Minibinder substitutions against AmmeMemoRadiSam system protein A

Target, AmmeMemoRadiSam system protein A from the Parcubacteria group (possibly a single domain): MDNQNIYCQLAKQAIKNYLESGNAPATPQNLPEHFYTKKCGVFVTIKKGDQLRGCIGTYLPTKENLPQEIIDNAVAAAVRDNRFNPVELHELDRLTFEVSLLNEPEQILDLESHDPKKHGLIVKSVDYPYKTGLLLPDIDGVDTPQEQFLVCCQKAGINPAKENVELYRFEVEKYTN

Starting binder, 63 residues: MISKEELKEMVEKYKDASEEELEEFYDKMTKYLKKNAKDEDELEDYMEKLEFLMAEIANGYKQ

Computed backbone of the complex, before any changes:
């Protein structure tokens, strides 16, 4: 295991502390300054080999700062993704982590220049804005803008034949170990 | 006016609701908030909270 970045180290350490004690760690105070001034949505992806093990995130900032957003979403990805059993301490060293920082989404009018390998997509219902679906960029099996759009609609309970939608795209800064 | 804590509790009851039930609830709460908010700022604040809470139970951004 060669982990050269703070983002993945923070995610892994947060999970380790939680699994050992039942509590997430306190936010560290000794990180580079930009960690405490930047606020953004964060997704933490956990993999075991090539297989997804958990992925939870927020698409807008919900915490005081970036370290707290990473810590909370890392723990959630490990133990609160109901698609998977909670991560156990004995498997932790066999897992890899991906921390995705979401740039501020921009509204788009159509998918003509959208690349689902580069861009994430958010689809929001005009009449029922709580219906919001999101996919990160570069998801296996999602190869076209239309596929990305339809999956977003499905996740949000949006019928695109009957509802007007707003589209937003974003990019991620991805950090992997 | 209901409190934001009461709003949260009401939304949580819809965790397993159908799409039609969520739409009906959203419409009813929107009408209630428009009638009971003291001004536009309170209305916008409560509408933002409602949409956030309902988006969370809908799970549209879970990967």
């Amino acid at each position: 295991m060669d982990n050269q970045n703070i983002y993945c180290q923070l995610a892994k350490q947060a999970i380790k502390n939680y699994l050992e004690s039942g509590n997430a760690p306190a936010t560290p105070q000794n990180l580079p300054e930009h960690f405490y001034t930047k606020k953004c949505g964060v997704f933490v992806t956990i993999k075991k080999g090539d297989q997804l093990r958990g992925c939870i995130g927020t698409y807008l900032p919900t915490k005081e700062n970036l370290p707290q957003e990473i810590i909370d979403n890392a723990v959630a990805a490990a133990v609160r993704d109901n698609r998977f059993n909670p991560v156990e301490l004995h498997e932790l060293d066999r897992l890899t982590f991906e921390v995705s920082l979401l740039n501020e989404p921009e509204q788009i009018l159509d998918l003509e220049s959208h690349d689902p390998k580069k861009h994430g997509l958010i689809v929001k219902s005009v009449d029922y804005p709580y219906k919001t679906g999101l996919l990160l960029p570069d998801i296996d099996g999602v190869d076209t803008p239309q596929e990305q759009f339809l999956v977003c609609c499905q996740k949000a309970g949006i019928n695109p034949a009957k509802e007007n939608v707003e589209l937003y795209r974003f990019e991620v800064e991805k950090y992997t170990n | 006016m209901i409190s934001k804590e009461e709003l949260k509790e009401m939304v949580e009851k819809y965790k397993d609701a159908s799409e039609e039930e969520l739409e009906e609830f959203y419409d009813k709460m929107t009408k209630y908030l428009k009638k009971n908010a003291k001004d536009e700022d309170e209305l916008e604040d409560y509408m933002e909270k409602l949409e956030f809470l309902m988006a969370e139970i809908a799970n549209g951004y879970k990967q």

The site includes a target loop carrying Y128, P129, Y130 and K131, which meets the binder's second and third helices. The binder's C-terminal tail, residues 60 to 63, lies against target F43, C55, Y59 and L134 to L136. All structures and binding effects here come from computation, not measurement. Each mutant is built on and compared with the incumbent, the best binder up to that point.

Q63M leaves predicted affinity about the same. The terminal glutamine packs against target F43, C55, L135 and L136 and hydrogen bonds to the backbone of L134 and L136, whereas methionine touches only C55. Nearby tail hydrogen bonds also disappear, so the contacts do not explain the lack of effect. The starting binder remains the incumbent.

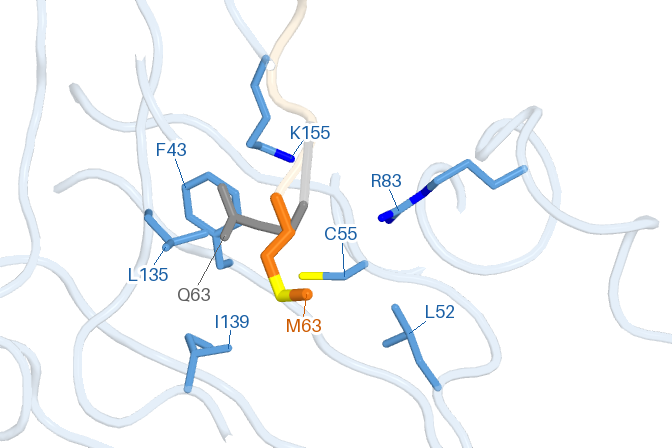
Q63M among target F43, C55, R83 and L135, with the old side chain gray, the new one orange and target residues blue. Dashes in these pictures mark polar contacts in a single prediction; the text follows the consensus of the predictions, so the two can differ.

G60I scores level with the incumbent and is not kept. The tail glycine makes a backbone hydrogen bond with target L134. Isoleucine gives this up and packs on target T132, which may be a roughly even exchange.

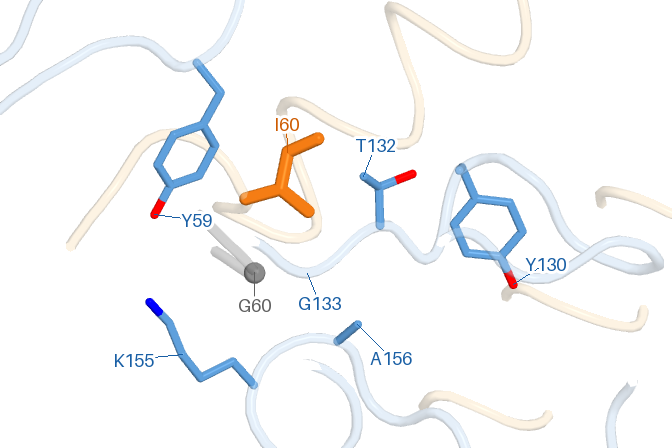
G60I with target Y59, T132, G133 and K155.

With Y61N, predicted affinity again hardly moves, and the substitution is dropped. The tyrosine rests on target Y59, while the smaller asparagine finds no stable partner, and binder G60 and K62 also lose contacts. The tail seems to contribute little in this starting arrangement.

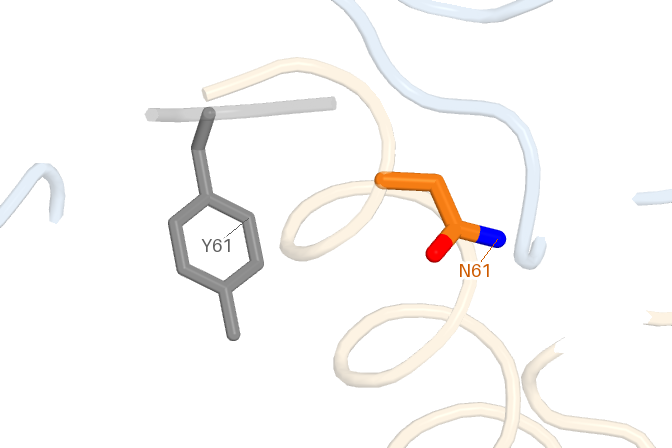
Y61N, with the old binder laid onto the new pose and no target residue near enough to draw.

E23D is predicted to bind about as tightly as the incumbent, which stays. In the second helix, the shorter acid retains the salt bridge to target K131, the packing on Y128 and a hydrogen bond to Y130, though it no longer packs on K131. The similar chemistry probably accounts for the similar result.

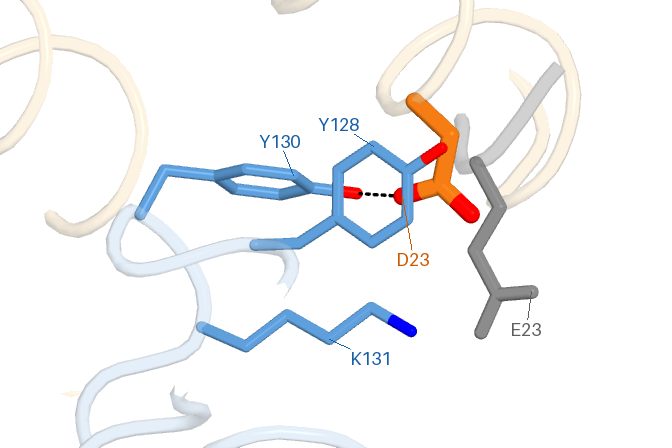
E23D beside target Y128, Y130 and K131.

E19Q/N59G increases predicted affinity and becomes the incumbent. Both positions are peripheral before and after: binder residue 19, in the second helix, grazes target Y130 and G157, and residue 59, at the start of the tail, grazes target K155. Binder Y61 gains a hydrogen bond to target Y59, while binder K62 loses one to N82. Removing a charge or loosening the tail could each help, but neither substitution is tested alone.

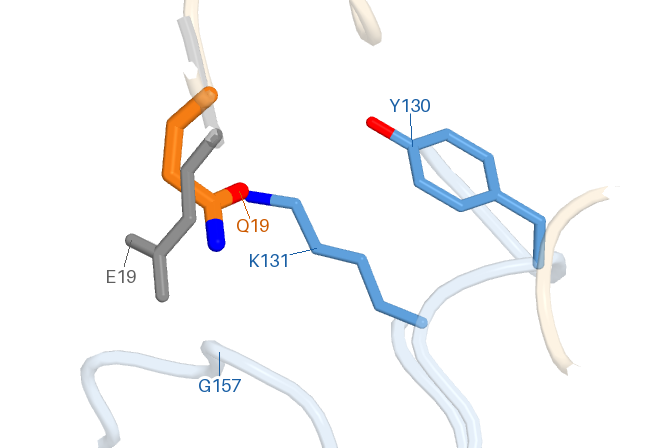
E19Q near target Y130, K131 and G157.

K62E makes no appreciable difference to predicted affinity and is set aside. Either residue hydrogen bonds to target K155 through its backbone, which plausibly explains why a charge reversal is tolerated at this tail position.

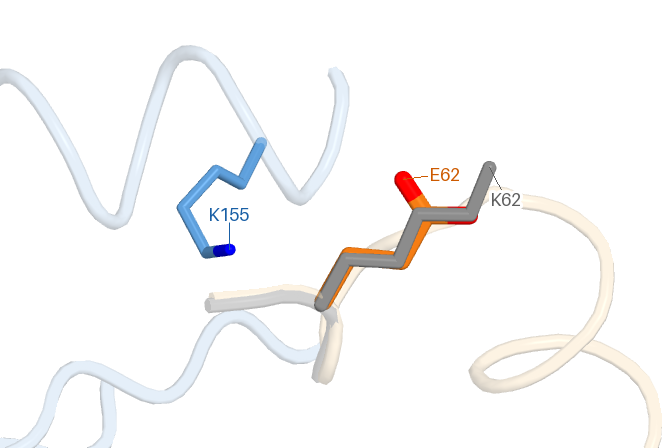
K62E next to target K155.

Y61F is predicted to bind more tightly and is carried forward. Removing the hydroxyl removes the hydrogen bond to target Y59, but the ring still packs on Y59 and T132. A plain aromatic ring may suit this spot because it keeps the packing without a polar group to desolvate. Binder E51 also picks up contact with target Y130 as binder A55 loses it.

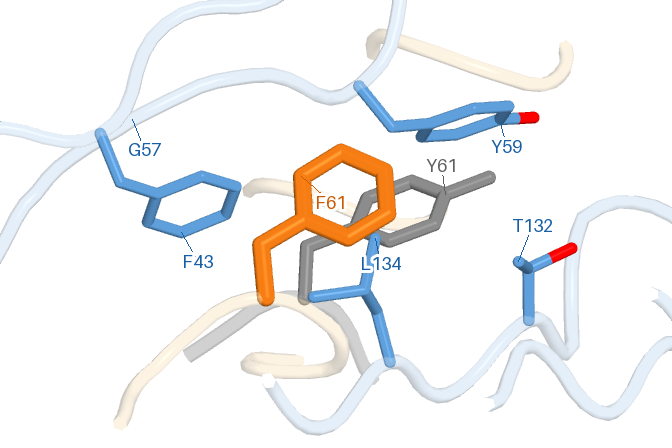
Y61F amid target F43, G57, Y59, T132 and L134.

E23R scores above the incumbent and replaces it. The salt bridge to target K131 is lost, but arginine hydrogen bonds to Y128, packs against it and preserves the backbone hydrogen bond to Y130. Binder D27 lets go of Y128, and binder F61 shifts from target T132 to T58. A long side chain with a flat guanidinium group suits a tyrosine, and that pairing appears to be worth more than an exposed salt bridge.

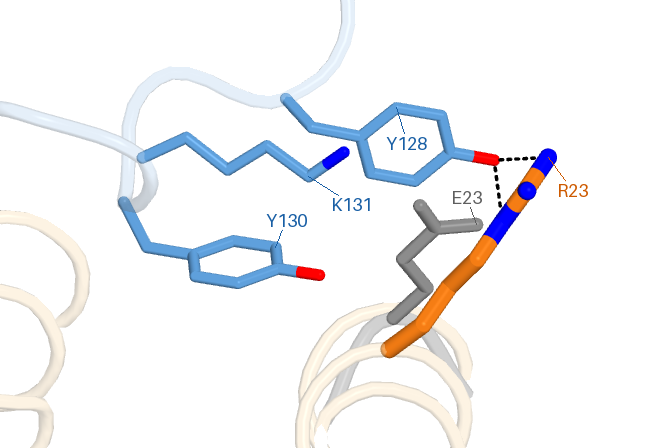
E23R with target Y128, Y130 and K131.

Predicted affinity decreases sharply with R23L/D27A, which is discarded. Leucine still packs on target Y128 but makes no hydrogen bond to it or to Y130. One helical turn away, alanine loses the faint contact D27 had with Y128, and binder Y26 also comes off that ring. Loss of polar contacts at position 23 is a likely cause, although D27A may share the blame.

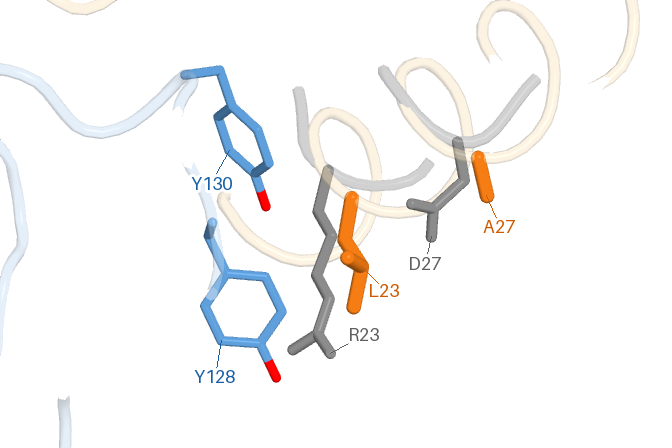
R23L/D27A near target Y128 and Y130.

E51D/Q63M scores far below the incumbent. In the third helix, glutamate packs on target P129 and Y130, and the shorter aspartate reaches only P129. Methionine at the terminus keeps its hydrophobic neighbors this time but lacks the hydrogen bonds to the backbone of target L134 and L136. Q63M alone was neutral, which casts suspicion on E51D, but that was in an earlier binder and the glutamine may now matter more. Neither is kept.

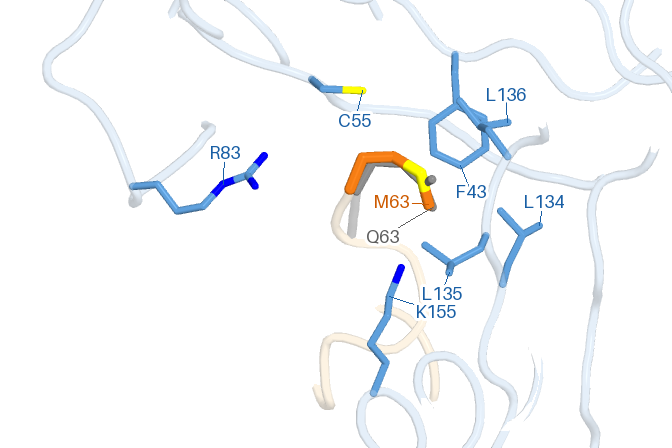
Q63M against target F43, C55, L134, L135 and L136.

F52W is predicted to bind more weakly, so phenylalanine stays. In the incumbent, this third-helix ring lies across target T58, Y59, L60 and T62. Tryptophan holds only Y59 and T62, and binder F61 loses target F43 and T58. The larger ring probably fits the surface less well and disturbs the tail beside it.

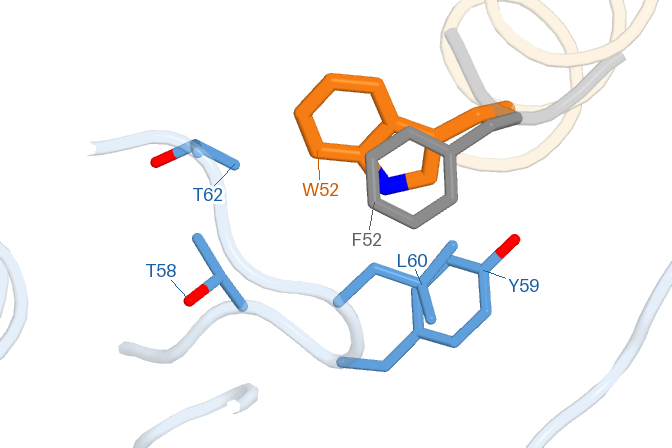
F52W over target T58, Y59, L60 and T62.

E51T also lowers predicted affinity and is not adopted. Threonine still touches target P129 and Y130, so the local contacts give no clear reason, though binder F52 and F61 both lose target T58. Together with the E51D mutant, this suggests that glutamate's length is useful. A β-branched residue is also less favorable in a helix.

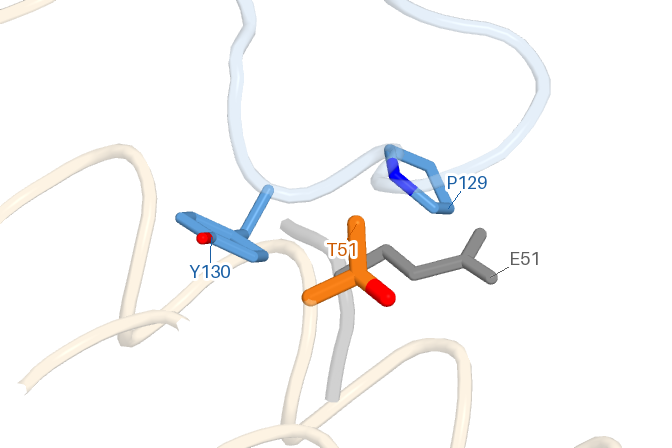
E51T beside target P129 and Y130.

For Y26I, predicted affinity falls steeply and the incumbent is retained. The second-helix tyrosine packs against target Y128, P129 and Y130, a surface of rings well suited to an aromatic partner. With isoleucine, the binder cannot be placed reliably, so there are no new contacts to read. Hydrophobicity alone seems insufficient here.

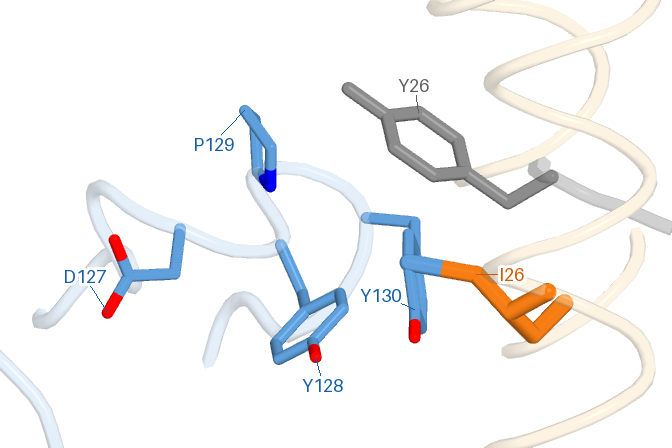
Y26I by target D127, Y128, P129 and Y130.

Q19D/Y26V is predicted to bind much more weakly and is rejected. It too yields no trustworthy complex. Binder Q19 only brushes target Y130 and K131, while valine removes the same central ring as Y26I. That loss could well be enough, though the effect of Q19D is not isolated.

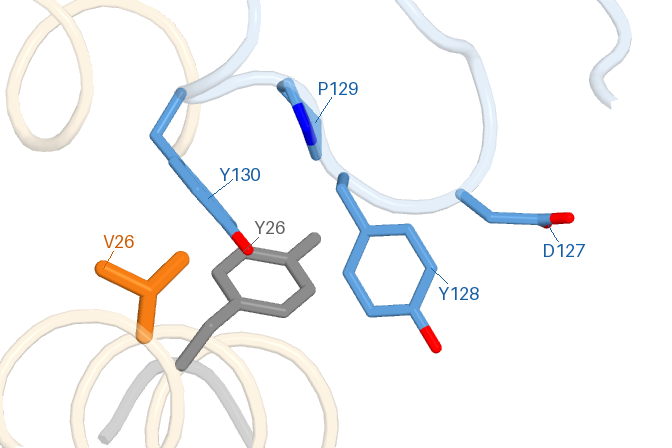
Y26V by target D127, Y128, P129 and Y130.

E56L/K62R brings a large decrease in predicted affinity, leaving the incumbent in place. Binder E56, in the third helix, only skims target T58, and leucine there has no lasting contact. Arginine at 62 keeps the backbone hydrogen bond to target K155 but loses the one to N82, and packs on target I56, D81 and R83. This puts its positive charge close to that of R83. Repulsion would fit the earlier tolerance of K62E, but E56L may contribute too.

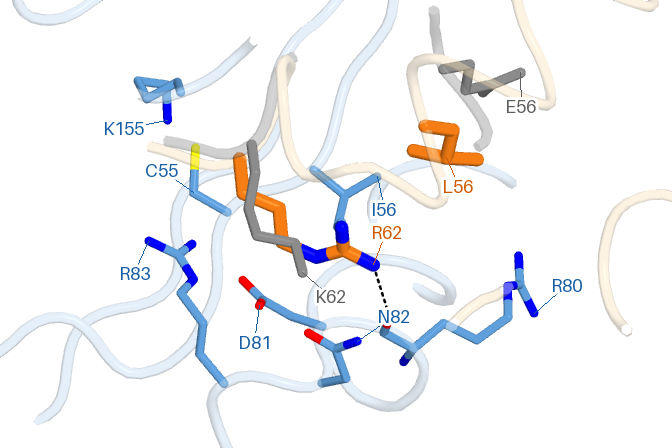
E56L/K62R with target I56, D81, N82, R83 and K155.

G60E scores well below the incumbent and is dropped. Glutamate packs on target Y59 and T132, and the backbone hydrogen bond to L134 is gone. G60I lost that bond in the starting binder at no evident cost, so its loss is not a full explanation. A charge may be poorly tolerated in this space, or the tail may now depend more on glycine.

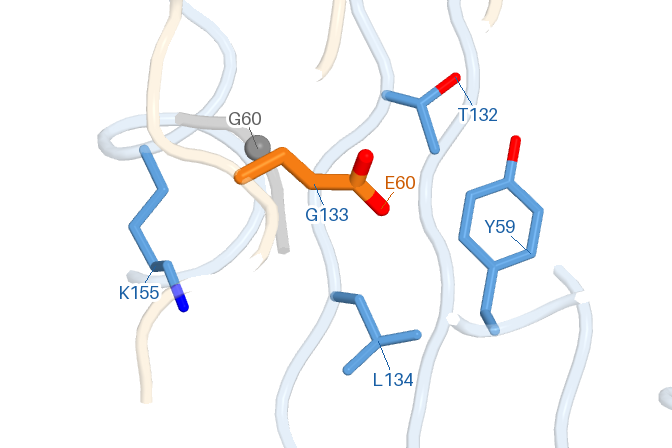
G60E among target Y59, T132, G133 and L134.

With M54R, the binder is predicted to bind far more weakly, and methionine is kept. This third-helix residue packs on target Y130, and the arginine mutant has no dependable modelled position on the target. Presumably a charged group is a poor replacement for the nonpolar surface that meets that ring.

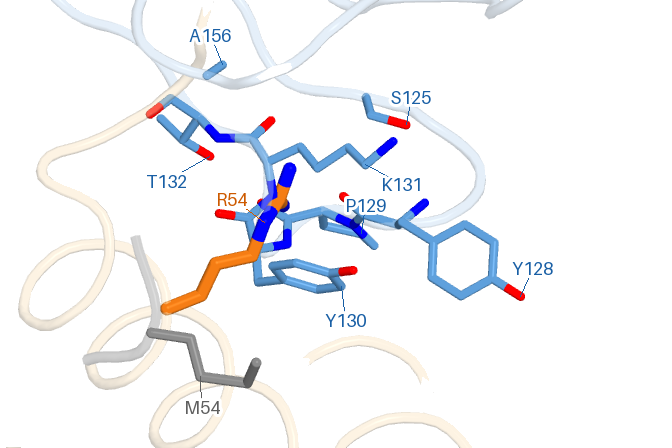
M54R laid onto the earlier design's pose, near target Y128, P129, Y130, K131 and T132.

The best design overall is E19Q/E23R/N59G/Y61F. It is predicted to bind much more tightly than the starting binder, and its interface is modelled with confidence.

Final sequence: MISKEELKEMVEKYKDASQEELREFYDKMTKYLKKNAKDEDELEDYMEKLEFLMAEIAGGFKQ

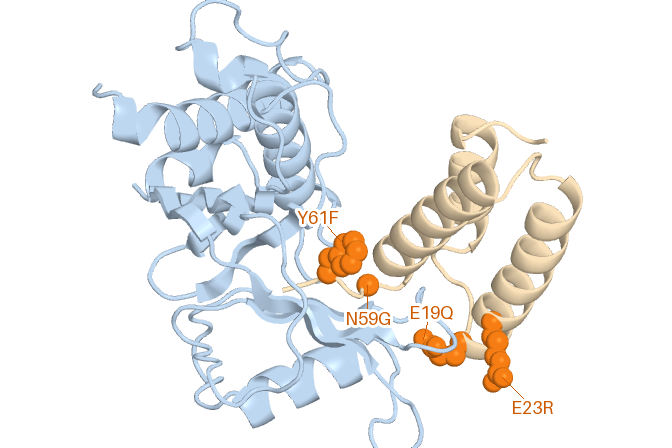
The whole final complex, with the target pale blue, the binder pale orange and side chains that differ from the start as orange spheres.

The predictions favor a binder that closely covers the target's Y128, P129 and Y130 loop. That means an aromatic ring at binder position 26, nonpolar methionine at 54, full-length glutamate at 51, and arginine at 23 to pack on and hydrogen bond with Y128. Around target T58 and Y59, they favor phenylalanine at both binder 52 and 61. In the tail, glycine at 60 and glutamine at 63 supply hydrogen bonds to the target backbone at L134 and L136, although each was replaceable in the starting binder. Binder Q19 and G59 are supported only as a pair.

The predictions argue against a branched aliphatic residue at binder 26, arginine at 54, glutamate at 60, tryptophan at 52 and a shorter side chain at 51. With less certainty, since the evidence comes from double mutants, they also disfavor removing the polar groups at binder 23 and 27 and placing arginine at 62 beside target R83.